# Designing a minibinder against an Iodobacter peptidylprolyl isomerase

The target is a peptidylprolyl isomerase from Iodobacter, or possibly one domain of it.

Target sequence: MKILSFLLSLFILASCASTDTRPKQYLVSHIMCTTEQEANQALLRVQAAEPFEDVAKAMSTDPGTKNKGGRIAQWSAADAFSANFANEVKQLNIGQISAKPVKTEFGWHIVRVDAIQ

Starting binder, 72 residues: SSEELKEAYEDFLEIVKNPKEYSKFEIAVAAGMLKNALKRNISDEEVKEVTGMTPEEIYEKYGEYLKLADNQ

Modelled complex:
């Protein structure tokens, strides 16, 4: 194996690790409810193993995402969300659902992180 | 960065061209992405090269949509 080939591989790895200063991006789903009480009911259904997507279709008041299983269309940096929503997104692992409803100007949300890049 | 601004601007344009396909929540998120990308690019010249407009022109043209991010 040539020394040049080894150095190129090491340089590429280091280069990939430092080539993008863009904020972490999240793919997120939510169930939005008008009241905290309704959001708690949605959370209980998801915690009882109803599919998140089915609960979103049944209960979400967000017309743009409810029939898409709650999926928000765009990859987003956390700071594109309100502070409460952003803080929750940053604390969740992939596949994890918020432990409590999250309040925003739009209502009360049950949040799931679907992917991180 | 210029790449972040370009992506945020293009995604935002797609959403506001087809607003019936997106919720107000989704529009607010796209607006937030654009506003934050504009803040991270401190040169009006760079913004104009990427978008064809100064930051002031962007806010004037798209202000109604960009206000949705202010409520977050």
């Amino acid at each position: 194996m040539k020394i040049l080939s080894f150095l190129l591989s090491l340089f590429i790895l280091a280069s990939c690790a430092s080539t993008d200063t863009r904020p972490k991006q999240y793919l997120v789903s939510h169930i939005m409810c008008t009241t905290e009480q309704e959001a708690n009911q949605a959370l209980l259904r998801v915690q009882a193993a109803e599919p998140f997507e089915d609960v979103a279709k049944a209960m979400s008041t967000d017309p743009g995402t409810k029939n898409k299983g709650g999926r928000i269309a765009q990859w987003s940096a956390a700071d594109a969300f309100s502070a409460n929503f952003a803080n929750e997104v940053k604390q969740l692992n992939i596949g994890q659902i918020s432990a409590k409803p999250v309040k925003t100007e739009f209502g009360w949300h049950i949040v799931r992180v679907d992917a991180i890049q | 960065s210029s790449e972040e601004l370009k992506e945020a601007y293009e995604d935002f344009l797609e959403i506001v061209k087809n607003p019936k396909e997106y919720s107000k929540f989704e529009i607010a998120v796209a607006a937030g992405m654009l506003k934050n990308a504009l803040k991270r690019n401190i040169s009006d010249e760079e913004v104009k090269e990427v978008t064809g407009m100064t930051p002031e022109e962007i806010y004037e043209k798209y202000g109604e949509y960009l206000k949705l991010a202010d409520n977050q």

All structures and binding outcomes here are computed predictions, not measurements.

The binder's second helix lies across the site, setting Phe25 among target His30, Ile72, Phe81, Phe85, Phe106 and His109. Farther along, binder Asn36 and Arg40 meet target Asp79. The first helix runs past target Arg22 and Gln74, and the binder's tail reaches target Ser82.

Each trial edits the working design, meaning the best binder so far. Edited residues always belong to the binder.

## The second helix and its polar surroundings

Problem 1. Loop residue Glu21 hydrogen-bonds through backbone to target Lys68, while Asn41 has no lasting contact. Is Glu21Gln/Asn41Asp a predicted upgrade or downgrade for binding?

Solution. Neither; it is a sideways move, and the working design stays. Gln21 only grazes target Gly64 and Lys68, so the lost bond probably matters little.

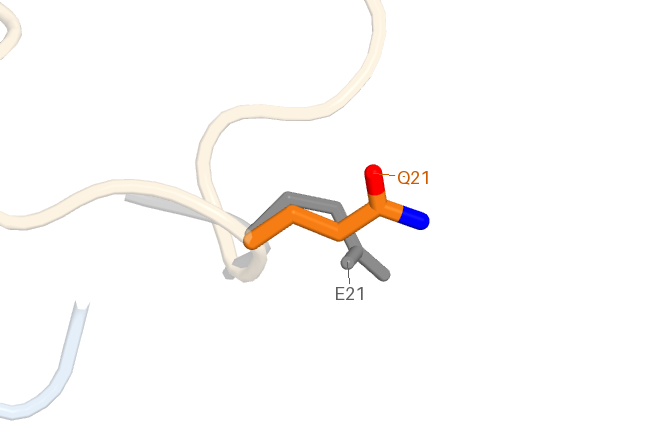
Glu21Gln, with no target residue near enough to draw; close-ups show old side chains in gray, new ones in orange and target residues in blue. Only one of the repeated predictions is pictured each time, with dashes for its possible hydrogen bonds; only those that persist from model to model count as bonds in the text.

Problem 2. In the second helix, Glu26 rests against target Thr65 and hydrogen-bonds to the backbone of target Ala73. Met33 covers target Ser76, Ala77 and Ala80. Is Glu26Asp/Met33Ala a predicted upgrade over the working design?

Solution. No, it is a large downgrade. Ala33 hardly reaches the target, and Asp26 loses the hydrogen bond and sits near the like charge of target Asp62. Shorter reach and repulsion may both contribute.

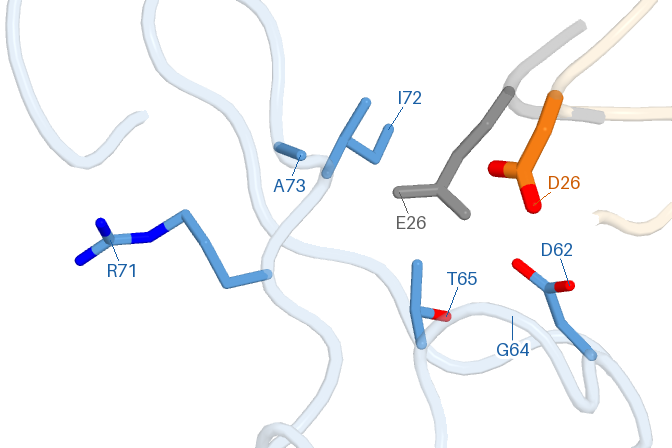
Glu26Asp among target Asp62, Thr65 and Ala73.

Problem 3. Val29, a helical turn before Met33, leans on target Phe81. Is Val29Asp/Met33Leu predicted to bind more strongly?

Solution. No, it appears to bind far more weakly, and the model cannot place it reliably. Burying a charge against an aromatic ring is a plausible cause.

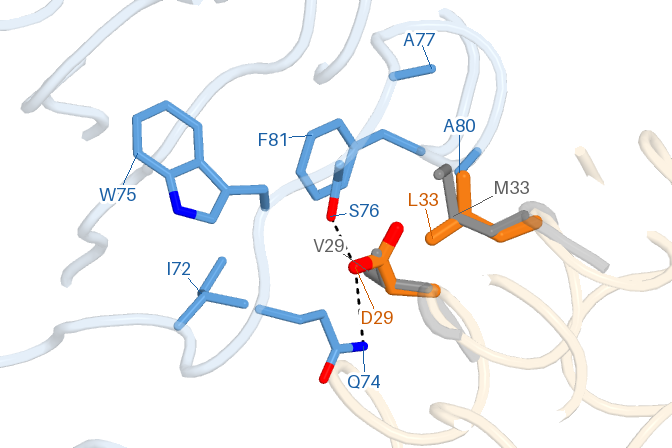
Val29Asp/Met33Leu near target Ser76, Ala80 and Phe81.

Problem 4. Glu7 in the first helix forms a salt bridge with target Arg22, and loop residue Arg40 forms one with target Asp79. Is Glu7Val/Arg40Leu likely to gain or lose predicted affinity?

Solution. It is likely to lose affinity. Neither hydrophobic replacement keeps a contact, suggesting that at least one of these charge pairs is useful.

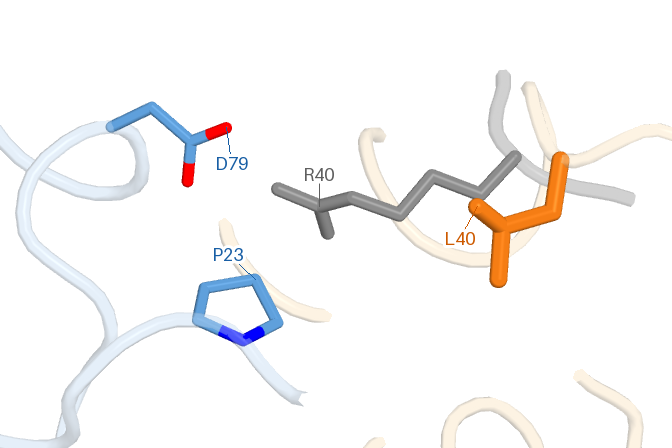
Arg40Leu beside target Pro23 and Asp79.

## Around the aromatic pocket

Problem 5. Phe25 occupies the target's aromatic pocket, with Glu26 bonded alongside. Is Phe25Leu/Glu26Met a predicted upgrade or downgrade?

Solution. A large downgrade, with no trustworthy placement. Leucine lacks a flat ring and methionine cannot replace the carboxylate's hydrogen bond, so either could be responsible.

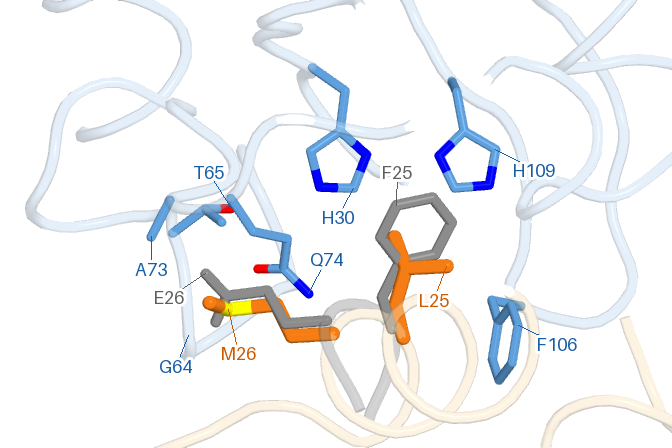
Phe25Leu/Glu26Met with target His30, Thr65, Ala73 and Phe106.

Problem 6. Phe25Trp/Met33Trp enlarges both the pocket residue and the one lying over target Ala80. Is it a predicted upgrade over the working design?

Solution. No, it is a steep downgrade, and its binding position is uncertain. Tryptophan may be too bulky at either site.

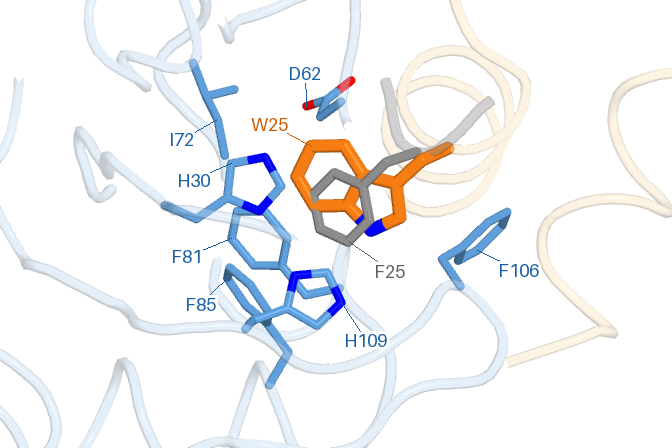
Phe25Trp among target His30, Phe81, Phe85 and Phe106.

Problem 7. Val29Met/Arg40Tyr changes the residues facing target Phe81 and Asp79. Is it predicted to bind more strongly?

Solution. No, it appears far weaker and finds no convincing fit. Methionine may crowd a space suited to valine, while tyrosine cannot form the salt bridge.

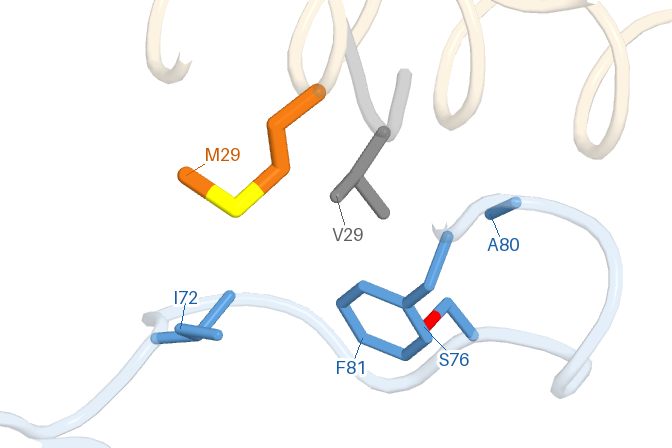
Val29Met near target Ile72, Ala80 and Phe81.

Problem 8. Asp11 in the first helix touches target Gln74, and Glu26 bonds to target Ala73. Is Asp11Glu/Glu26Ala likely to gain or lose predicted affinity?

Solution. It is likely to lose affinity. Glu11 only skims target Gln74, Ala26 loses its contacts, and binder Gln72 gives up its bond to target Ser82. Suspicion falls on Glu26, since each pair replacing it has fared worse.

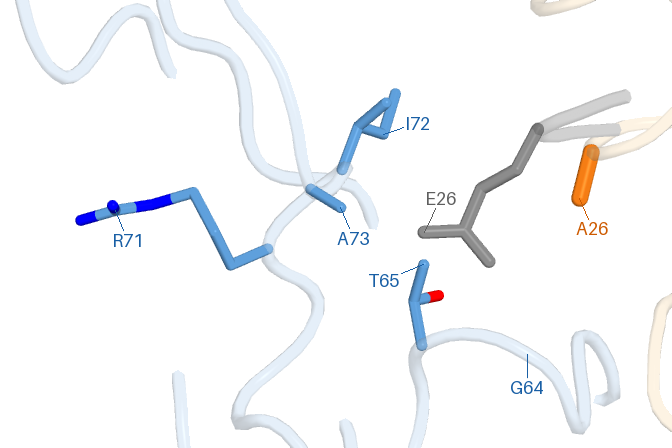
Glu26Ala near target Thr65 and Ala73.

Problem 9. Glu7Tyr/Phe25Trp alters the partner of target Arg22 and the pocket residue. Is it a predicted upgrade or downgrade?

Solution. A large downgrade, without a dependable docking position. Both Trp25 variants behave this way, hinting at a pocket sized for phenylalanine, though neither isolates that edit.

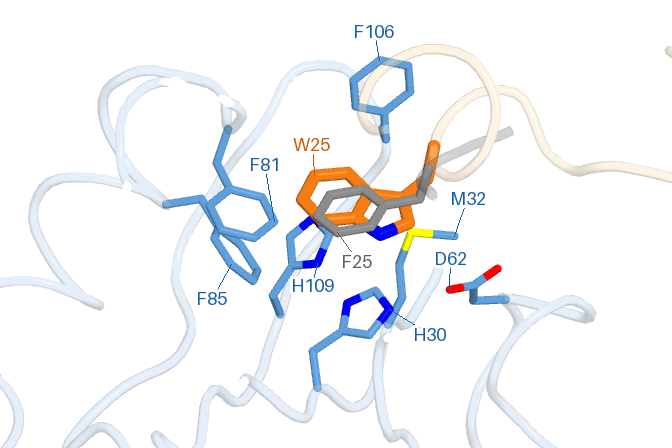
Phe25Trp surrounded by target His30, Met32, Phe85 and His109.

## Beside target Asp62 and Ala80

Problem 10. Loop residue Ser23 hydrogen-bonds to target Asp62, and Gly32 in the second helix just brushes target Ala80. Is Ser23Tyr/Gly32Lys a predicted upgrade over the working design?

Solution. No, it is a sideways move and is not kept. Tyr23 meets target Gly64 and Lys32 meets target Ala80, but binder Glu26 and Asn36 lose bonds to the target backbone. Gains and losses may cancel.

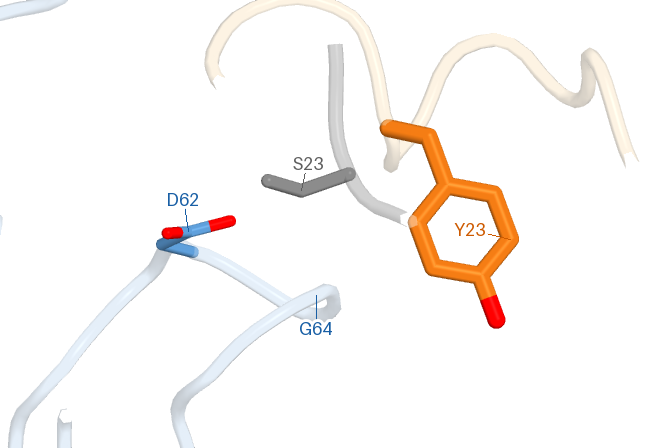
Ser23Tyr beside target Asp62 and Gly64.

Problem 11. Gly32 and Met33 face the patch around target Ala80, while loop residue Ile42 makes no regular contact. Is Gly32Ala/Met33Ser/Ile42Val predicted to bind more strongly?

Solution. Yes, it appears stronger and becomes the working design. Ala32 nestles against target Ala80, Ser33 makes only glancing contact, and Val42 stays clear. Alanine may add packing and steady the helix, though the credit cannot be divided. Met33 seems dispensable, which points back to Asp26 in trial 2.

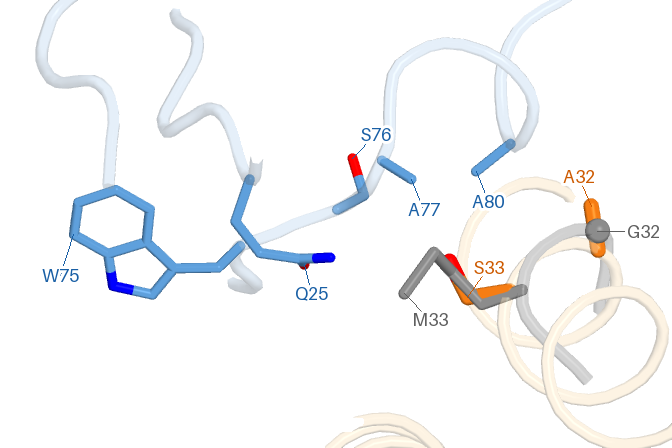
Gly32Ala/Met33Ser near target Ser76, Ala77 and Ala80.

Problem 12. Ser23 still bonds to target Asp62, and Asn41 remains out of contact. Is Ser23Gly/Asn41Asp likely to gain or lose predicted affinity?

Solution. It is likely to gain affinity, and both edits carry forward. Gly23 only grazes target Asp62 and Gly64, Asp41 has no firm contact, and binder Ala28 settles against target Phe106. Asn41Asp brought no evident gain in trial 1, so glycine may be helping the loop adjust.

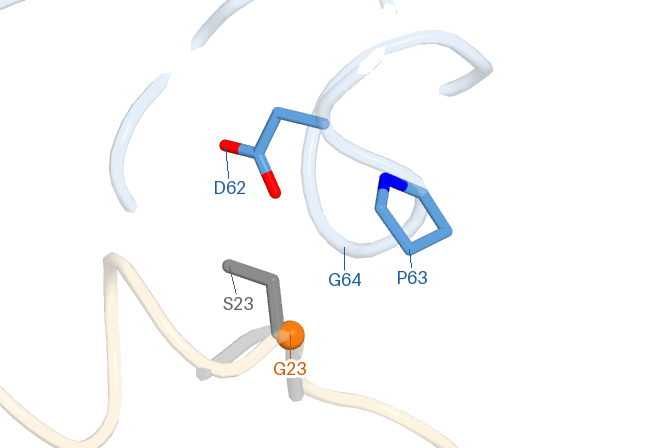
Ser23Gly beside target Asp62, Pro63 and Gly64.

## The chain ends and the flank at target Gln74

Problem 13. Glu3 lightly touches target Arg22, and the terminal Gln72 rests on target Ser82, bonding to its backbone. Is Glu3Tyr/Gln72Asp a predicted upgrade or downgrade?

Solution. Neither, so the working design stands. Tyr3 remains marginal and Asp72 lets go, suggesting that the tail contributes little.

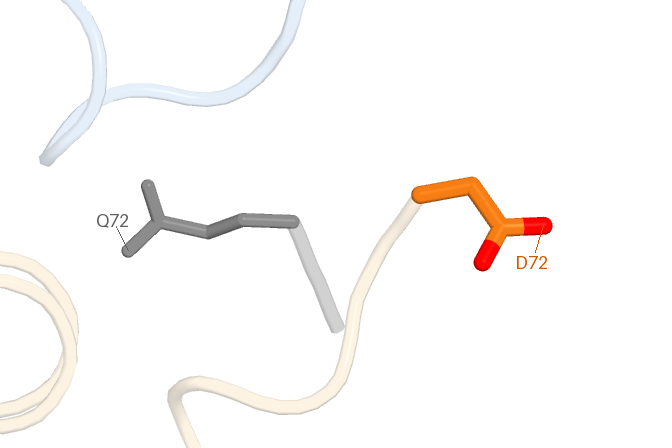
Gln72Asp, with the old binder laid onto the new pose and no target residue near enough to draw.

Problem 14. Glu7 pairs with target Arg22, and Asn71 in the fourth helix touches target Glu105. Is Glu7Asp/Asn71Glu a predicted upgrade over the working design?

Solution. Yes, it is an upgrade, and both edits are kept. Asp7 preserves the salt bridge, while Glu71 scarcely reaches target Glu105. These contacts do not explain the gain.

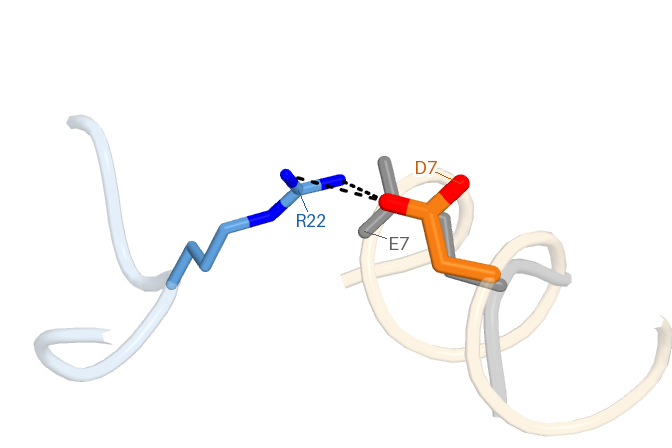
Glu7Asp with target Arg22.

Problem 15. Asp11 lies against target Gln74, and Val29 against target Phe81. Is Asp11Ser/Val29Asn predicted to bind more strongly?

Solution. No, it appears weaker. Both new residues keep their partners, but binder Phe25 and Gln72 lose touch with target Phe81. A polar amide may disturb this hydrophobic cluster.

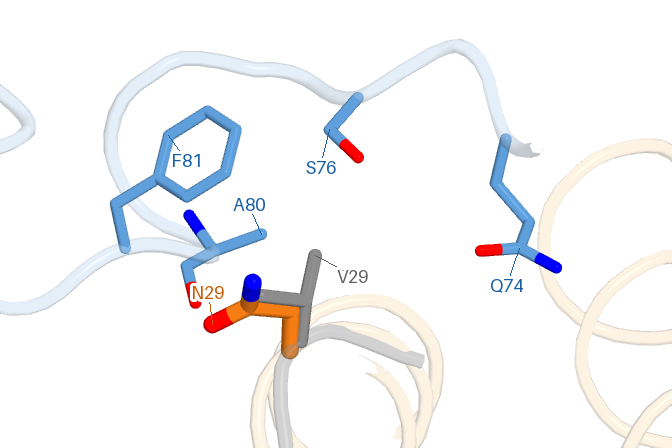
Val29Asn near target Gln74, Ala80 and Phe81.

Problem 16. Ala30 in the second helix has no sustained contact, and Asp41 now brushes target Thr21. Is Ala30Leu/Asp41Glu likely to gain or lose predicted affinity?

Solution. It is likely to lose affinity. Leu30 reaches target Gln74 and Glu41 touches nothing consistently, while binder Phe25 parts from target Phe81. The added bulk may shift the helix.

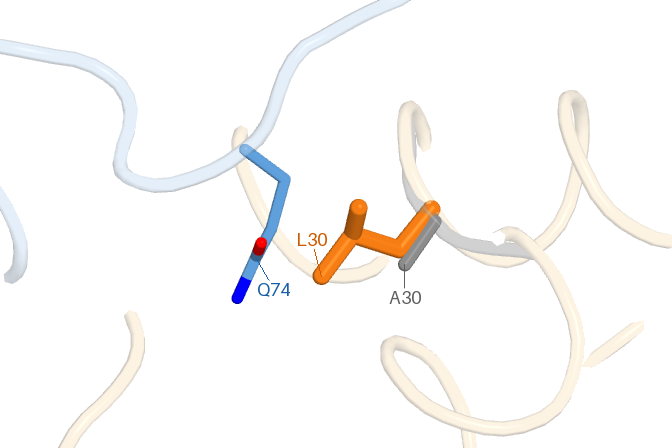
Ala30Leu beside target Gln74.

Problem 17. Ile15 in the first helix skims target Gln74, and Glu26 holds its contacts with target Thr65 and Ala73. Is Ile15Lys/Glu26Gln a predicted upgrade or downgrade?

Solution. A large downgrade, with no reliable placement. Glutamine keeps the length but not the charge, which may matter here; Lys15 could also disrupt the binder's own packing.

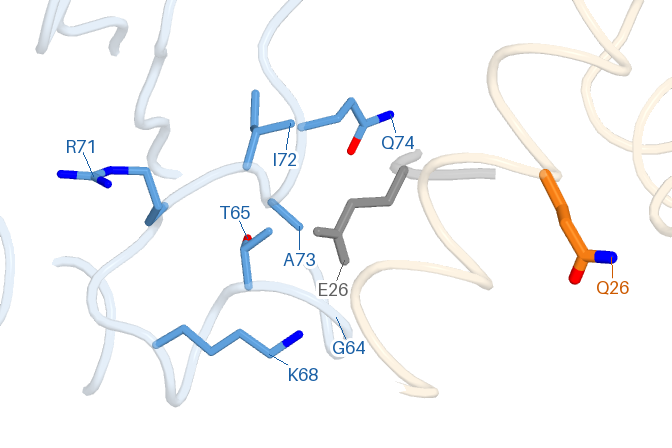
Glu26Gln, with the variant laid onto the earlier design's pose, near target Thr65, Lys68 and Ala73.

## The whole interface

The best design comes from trial 14 and carries Glu7Asp/Ser23Gly/Gly32Ala/Met33Ser/Asn41Asp/Ile42Val/Asn71Glu. It is predicted to bind far better than the start, with a confidently modelled interface.

Final sequence: SSEELKDAYEDFLEIVKNPKEYGKFEIAVAAASLKNALKRDVSDEEVKEVTGMTPEEIYEKYGEYLKLADEQ

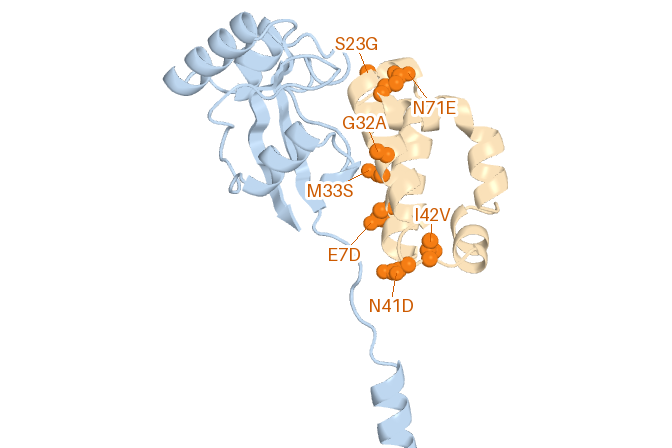
The final complex, with the target pale blue, the binder pale orange and side chains that differ from the start as orange spheres.

The predictions favor a core of binder Phe25 in the aromatic pocket, Glu26 bonded to the backbone of target Ala73, and a compact hydrophobic Val29 against target Phe81. Every variant replacing one of these fares worse, although always alongside another edit.

Around that core, they favor small binder residues: glycine at 23, alanine at 30 and 32, and serine at 33. At the rim, they favor an acid at 7 for target Arg22 and arginine at 40 for target Asp79, which the untested Asn36 also bonds. Binder positions 21 and 72 appear more forgiving.

The changes to avoid, as modelled, are resizing the pocket ring, shortening or neutralizing Glu26, putting polar or longer side chains at 29, adding bulk at 30, and trading the salt bridges for uncharged residues.